Nanobody mutations against the REM-1 domain of a protein kinase C-like protein

A binder at this site has to cover a helical surface where methionine, leucine and tyrosine side chains lie among charged ones, burying the nonpolar groups without stranding the charges. The target was the REM-1 domain of a protein kinase C-like protein from Cochliobolus heterostrophus, and the binder was a 124-residue nanobody. All structures and binding effects here are model predictions, not experimental findings.

Target sequence: KYDTPHLGPRIQLMLTQLEFKLSVEKQYKDGIEKMVRLYQMEGDRKSKQDAEAKRIESNQKIQLLKHSLKRYEDLHVD

Starting nanobody: ELQLVESGGGLVQAGGSLTVSCAASGRTISGYALGWSRQAPGKERELVAGISGRGTTLYADSVKGRFTISRDNAKNTLYLQMNSLKPEDTAMYYCAAMGLIKLRSGETKLDFYWGQGTQVTVSG

Modelled complex:
């Protein structure tokens, strides 16, 4: 197999974009975790449940971003 | 839209104290949970402290007993008092505001803002 130089820079751009999106979503996850812990300490079951639903959504987005990142990383090595 | 600006960072000697502030504008912080996170070079951002709209606080184990989070809703400002500082506390410190908003549709929206950070450097 051969390396295609113009594909390398495009793959690196996508990797950079995906890493940025992943970083942002991890910040969302950190904030949601704080809210879940605070609502649990206060005994606010409804707010905790709403925050937990957002935590699940954020984890799913993180997993999708990680899979996309791996796909672009793998495109580089064959 | 809620905008957050951190200030008060600087260089401080180990064992010293420093207060960082987060001024909010555009909207009141009332009803938001607020928090501080930090990020040192080459490391992931980590939780430092949080405070709910009702005043309930939480702290990372690494800062318990040394750091105090507080909020002043009338001044629209969040604070972090840092005592007994260690070189390991060196990081960019970020404030955040987090809320859950119920839309007319019945859906719940995450409302989340964070600032650009203020640098705290603890020497020696």
């Amino acid at each position: 197999k051969y390396d295609t130089p113009h594909l390398g820079p495009r793959i690196q751009l996508m990797l950079t974009q995906l890493e940025f999106k992943l970083s942002v979503e991890k910040q969302y996850k950190d904030g949601i975790e704080k809210m879940v812990r605070l609502y649990q300490m206060e005994g606010d079951r409804k707010s905790k449940q709403d925050a937990e639903a957002k935590r699940i959504e954020s984890n799913q987005k993180i997993q999708l971003l990680k899979h996309s990142l791996k796909r672009y990383e793998d495109l580089h090595v064959d | 839209e809620l905008q957050l600006v951190e200030s008060g960072g600087g260089l401080v000697q180990a064992g010293g104290s420093l207060t960082v502030s987060c001024a909010a504008s555009g909207r009141t912080i009332s009803g938001y949970a607020l928090g501080w996170s930090r990020q040192a070079p080459g490391k992931e951002r980590e939780l430092v402290a949080g405070i709910s709209g009702r005043g309930t606080t939480l702290y990372a184990d690494s800062v318990k007993g040394r750091f105090t989070i507080s909020r002043d809703n009338a001044k629209n400002t969040l604070y972090l008092q840092m005592n007994s500082l260690k070189p390991e506390d060196t990081a960019m410190y970020y404030c955040a505001a987090m809320g859950l908003i119920k839309l007319r549709s019945g859906e719940t929206k995450l409302d989340f803002y964070w600032g650009q950070g203020t640098q705290v450097t603890v020497s020696g």

Numbering runs sequentially along each chain and follows no antibody scheme. In the starting model, CDR2 sat over target R37, L38, M41 and E42, while CDR3 covered a stretch from target Q27 to Y39 and reached D50, A51 and K54. Framework residues added contacts around target K26 and Q27. Each variant was made from the current lead, initially the starting nanobody, and compared with it.

T108L, in CDR3, was predicted to be roughly affinity-neutral and was not kept. Leucine preserved the backbone hydrogen bond and packing with target K54 and also reached target D50, while binder L110 lost contact with that lysine. A bond made through the backbone can survive a change of side chain, which may explain the tolerance.

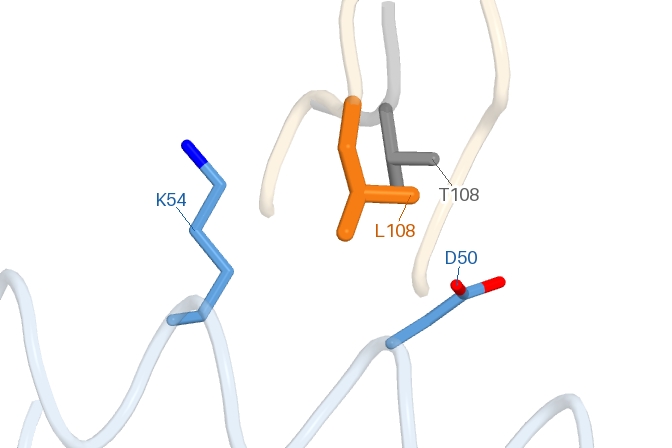
T108L beside target D50 and K54, with the old side chain in gray, the new one in orange and target residues in blue. The close-ups each come from a single predicted structure, whose polar contacts are dashed; a bond that most other predictions lack is treated as absent in the text.

What M98V, in CDR3, did to predicted binding was weaken it, so methionine stayed. It had lain against target G31, K34 and M35, and valine no longer reached K34. A long, flexible side chain probably follows this helix surface better than a short, branched one.

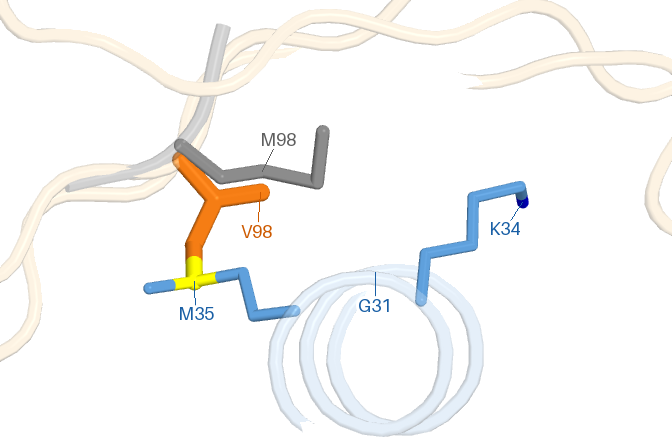
M98V with target G31, K34 and M35.

A33I, in CDR1, strengthened predicted binding to the target and became the current lead. Alanine had only grazed target M35 and L38, whereas isoleucine packed against both and against Y39, although binder S52 lost its contact with L38. The larger side chain likely filled space that alanine had left open over this nonpolar patch.

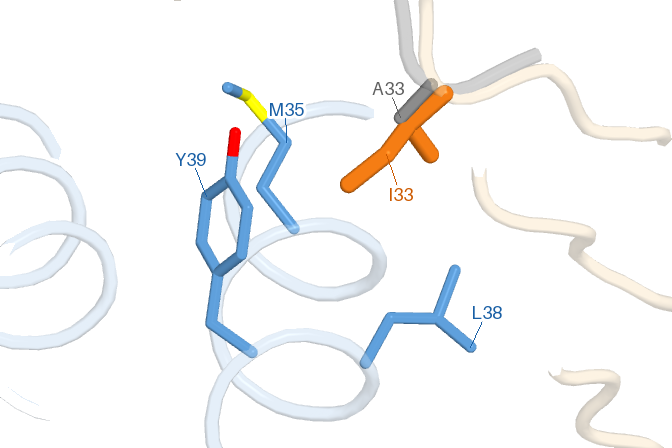
A33I with target M35, L38 and Y39.

The combination of I33A with the CDR3 mutations L100I and I101F was computed to be affinity-reducing and was dropped. Alanine gave up the packing just gained. Binder residue 100 kept target M35 but exchanged Y39 and S47 for D50, A51 and K54, and residue 101 made no lasting contact in either form. The reversion plausibly contributed, but this variant could not apportion the loss.

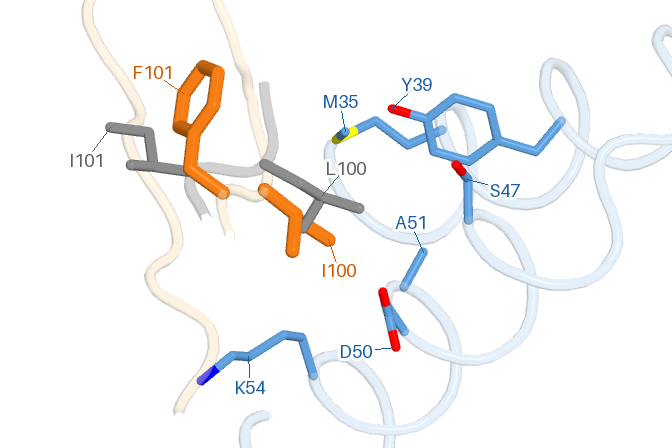
L100I and I101F with target M35, Y39, S47, D50, A51 and K54.

The effect of I101V was to leave modelled binding about as it was, and the lead stood. Neither side chain held a contact with the target, and the accompanying shifts at binder L100 and T108 brought no evident net change.

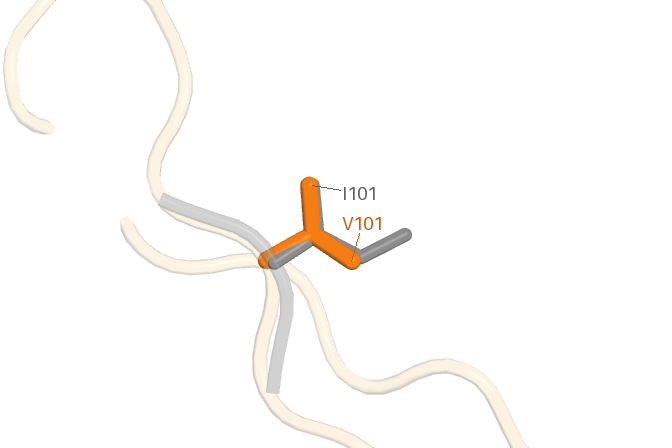
I101V, with no target residue near enough to draw.

L58V, in CDR2, left predicted binding essentially unchanged and was not adopted. Leucine had touched target R37, L38 and M41, while valine reached only L38. The extra nonpolar reach of leucine therefore seemed to be worth little.

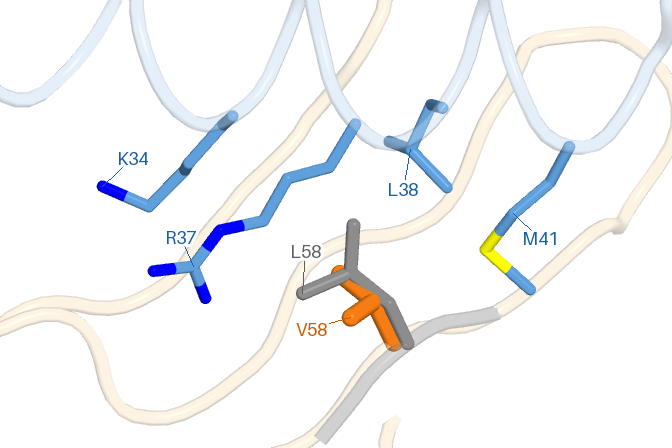
L58V with target K34, R37, L38 and M41.

F112I, in CDR3, came out about affinity-neutral in the model, and phenylalanine stayed. The ring had rested on target Q27, Y28 and G31, whereas isoleucine merely brushed Y28, I32 and M35. Despite its contacts, the ring was apparently dispensable.

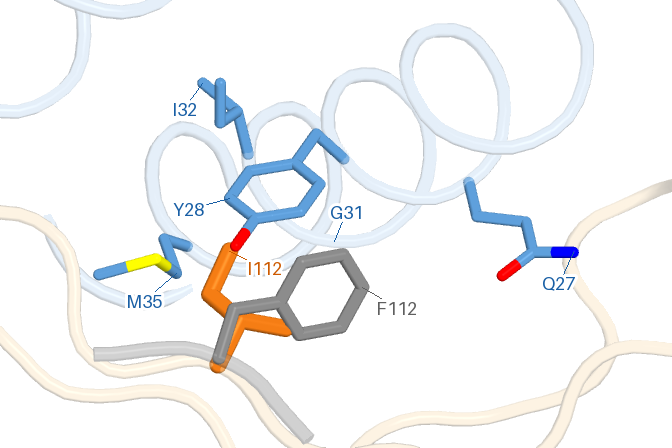
F112I with target Q27, Y28, G31, I32 and M35.

What I33L, T56Y and F112V together did to predicted binding was very little, and none was kept. Leucine at 33 still covered target M35, L38 and Y39, and valine at 112 retained only target Y28. In CDR2, tyrosine lost the hydrogen bond from T56 to target E42, but the backbone of binder G53 gained one to the same glutamate. Gains and losses may have cancelled.

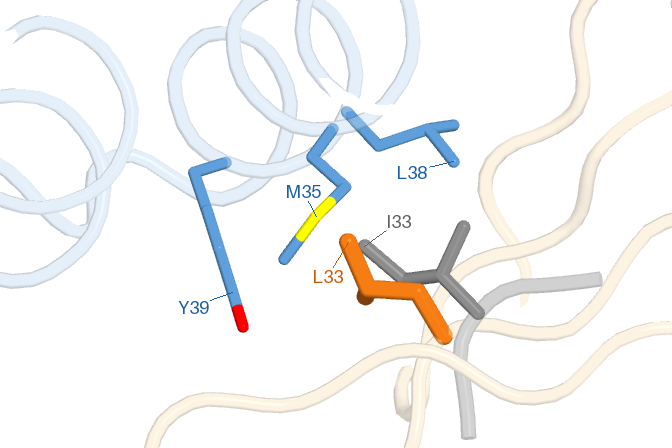
I33L with target M35, L38 and Y39.

S52Q, in CDR2, greatly weakened predicted binding and was rejected. Like serine, glutamine hydrogen-bonded to target E42, but its neighbors shifted. Binder R54 exchanged packing on E42 for salt bridges to target E42 and D44, and binder T56 lost target L38. Since new polar contacts did not rescue the variant, the longer side chain probably crowded a tight spot.

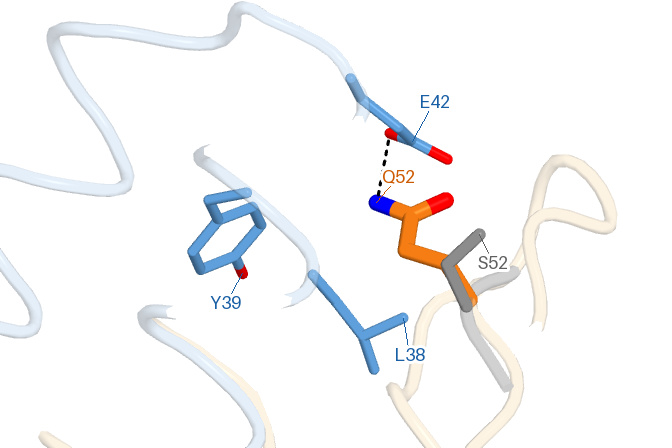
S52Q with target L38, Y39 and E42.

The prediction for R54K, in CDR2, was close to affinity-neutral, and arginine remained. Lysine lay against target E42 as arginine had, consistent with one long, positive side chain standing in for another.

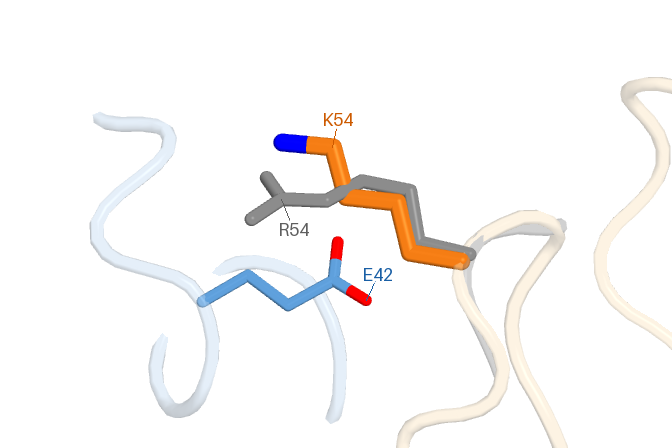
Binder R54K with target E42.

The joint effect of I33Y, I51K and L58D was to weaken computed binding sharply, and the variant was discarded. Tyrosine kept target M35 and L38 but lost Y39. In CDR2, lysine at 51 lost a marginal contact with target L38, and aspartate at 58 gave up target L38 and M41 while forming a salt bridge with R37. A bulky ring or a poorly placed charge could have been responsible, but no single mutation could be blamed.

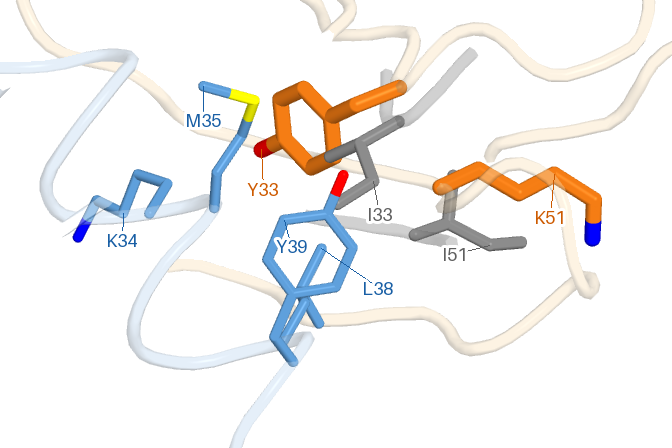
I33Y and I51K with target K34, M35, L38 and Y39.

I101F alone weakened predicted binding and was not kept. Residue 101 again had no stable target contact, but its neighbor L100 lost target Y39 while gaining A51, and binder R45 and T56 also lost packing. Since valine had been tolerated, the bulky ring may have acted indirectly by changing how CDR3 sat.

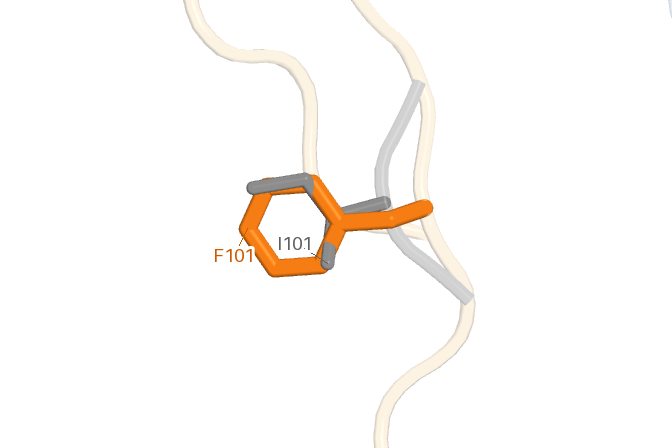
I101F, with no target residue near enough to draw.

I33T was modelled as roughly affinity-neutral, and isoleucine stayed. Threonine held on to target M35 but not L38 or Y39, while binder S52 regained L38. Set beside the alanine result, this suggested that reaching M35 mattered more than covering the whole patch.

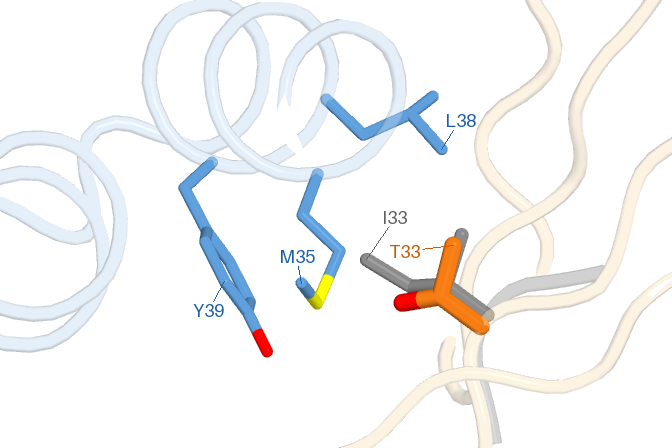
I33T with target M35, L38 and Y39.

What M98V did in the lead carrying I33 was again to weaken predicted binding, and it was dropped. This time valine lost target G31 as well as K34, keeping only M35. A loss in both backgrounds supported the inference that this position benefits from the reach of methionine.

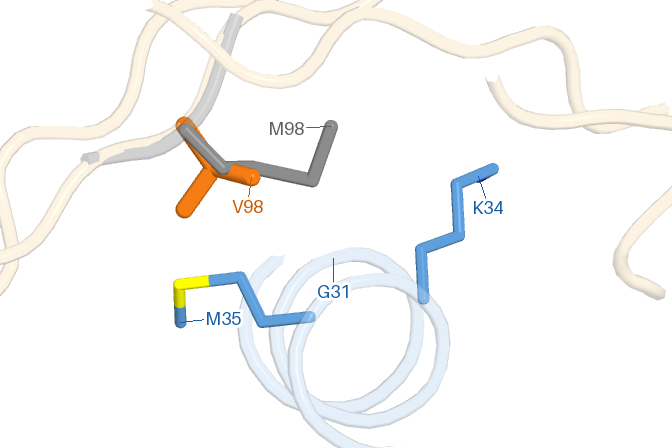
M98V with target G31, K34 and M35.

S52N severely weakened modelled binding, so serine was retained. Asparagine still hydrogen-bonded to target E42, but binder T56 lost its own bond to E42 and its packing on target L38, and binder R54 came off the glutamate. Both amides thus appeared too large for the place that serine occupied.

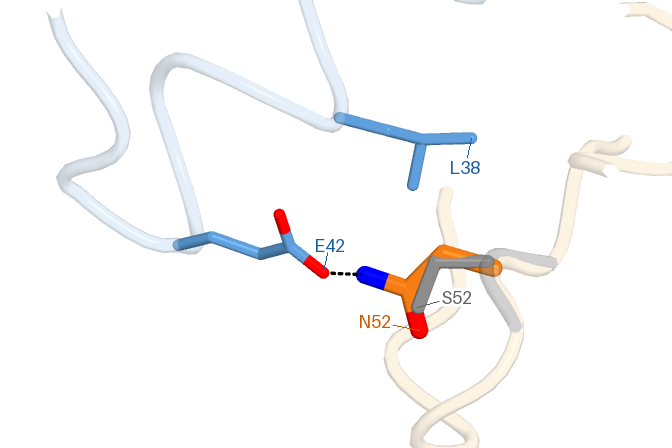
S52N with target L38 and E42.

Together, I33P, L58E and F112M were predicted to be strongly affinity-reducing and were discarded. The model could not place this nanobody reliably on the target, so there were no contacts from which to explain the loss.

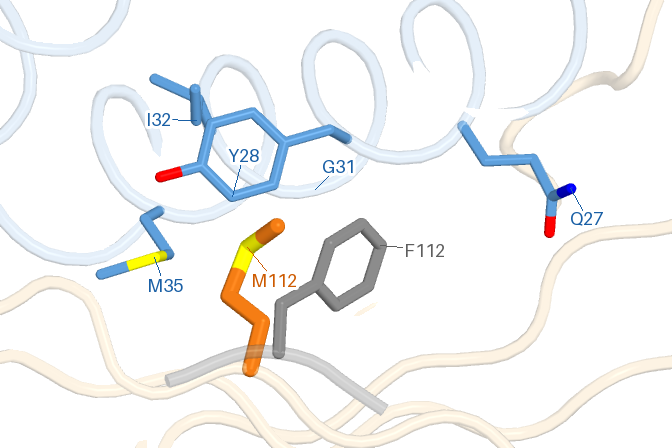
F112M with target Q27, Y28, G31, I32 and M35.

The combined effect of G55R, G99R and K109E was to strengthen predicted binding slightly, and the variant became the current lead. In CDR3, K109 had sat at the fringe of target K54, a like charge, and glutamate formed a salt bridge with it. Arginine at 55 in CDR2 made no lasting contact, and arginine at 99 in CDR3 only grazed target M35, much as the glycines had. The charge reversal offered the most visible explanation, but it was not tested alone.

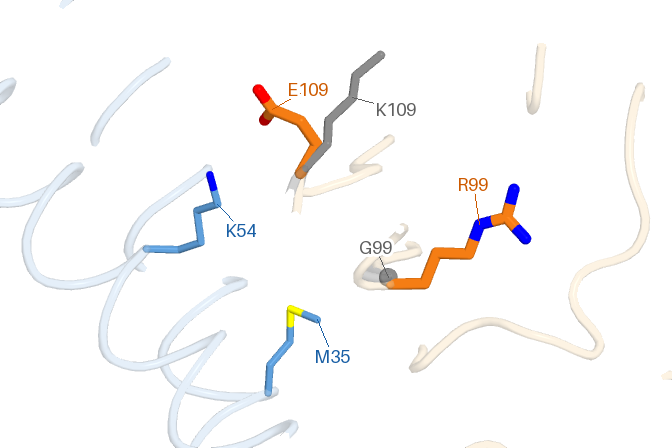
K109E and G99R with target M35 and K54.

L100H left computed binding about the same and was not carried forward. Histidine kept the contacts of leucine with target M35, D50 and A51 and lost the one with S47. This partly polar surface seemed able to accept either side chain.

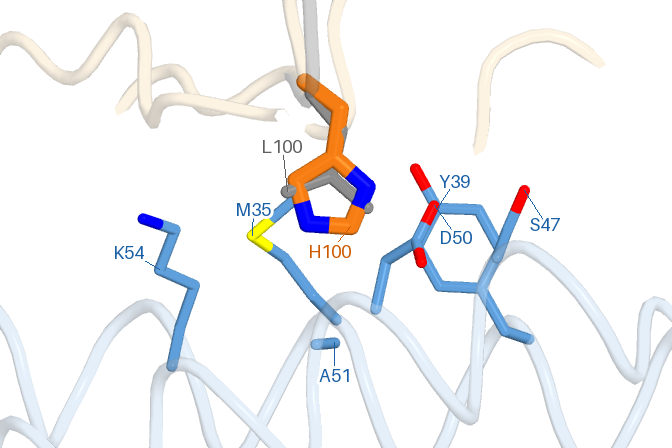
L100H with target M35, Y39, S47, D50, A51 and K54.

L58D on its own was predicted to be slightly affinity-enhancing and became the current lead. Leucine had packed against target R37 and L38. Aspartate lay against target K34, R37 and M41 and formed salt bridges with the lysine and the arginine. Hydrogen bonds from binder S37 to target D30 and K34, and a backbone bond between binder L47 and D30, were lost, which may have limited the gain. The result suggested that aspartate alone had not caused the earlier sharp loss with I33Y and I51K, although the background differed.

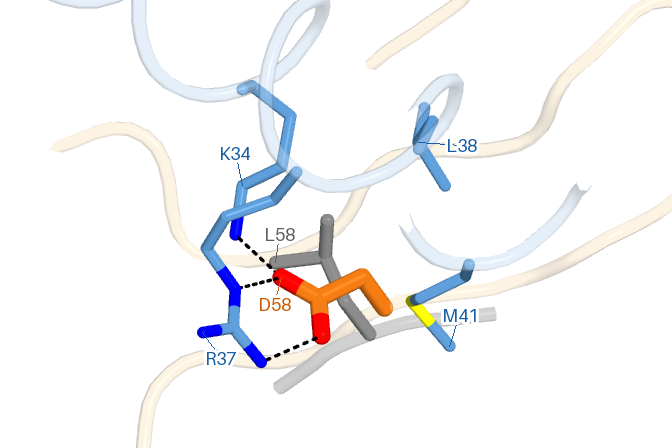
L58D with target K34, R37, L38 and M41.

The best design overall carried A33I, G55R, L58D, G99R and K109E. Its interface was modelled with confidence, and its predicted binding was far better than that of the starting nanobody.

Final nanobody: ELQLVESGGGLVQAGGSLTVSCAASGRTISGYILGWSRQAPGKERELVAGISGRRTTDYADSVKGRFTISRDNAKNTLYLQMNSLKPEDTAMYYCAAMRLIKLRSGETELDFYWGQGTQVTVSG

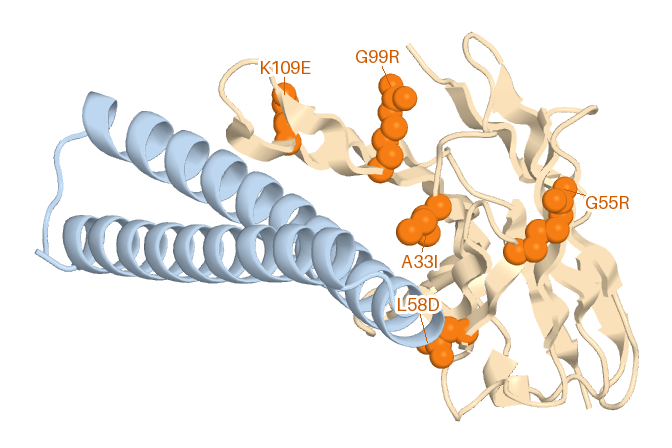
The final complex, with the target in pale blue, the binder in pale orange and side chains that differ from the start as orange spheres.

The predictions favor a binder that covers the nonpolar patch around target M35 and meets the surrounding charges with opposite ones. At the center, that means more than alanine at binder position 33, with isoleucine preferred to it and threonine about as good as isoleucine, and a long methionine at 98. At the rim, they modestly favor aspartate at 58, facing target K34 and R37. Glutamate at 109 may help near target K54, though it arrived with other mutations and its salt bridge was not among the final contacts. Target E42 is best met by a small serine at binder 52, with T56 supplying another hydrogen bond.

Binder L110 and W114 packed against target Y28, and binder E44 and R45 paired with target K26 and Q27, but none of these was varied. Binder positions 54, 100, 108 and 112 each tolerated the single substitution tried. The predictions argue against amide side chains at 52, valine at 98 and phenylalanine at 101, even though 101 made no stable contact with the target. Tyrosine or proline at 33 and lysine at 51 also call for caution, having appeared only in combinations that fared far worse.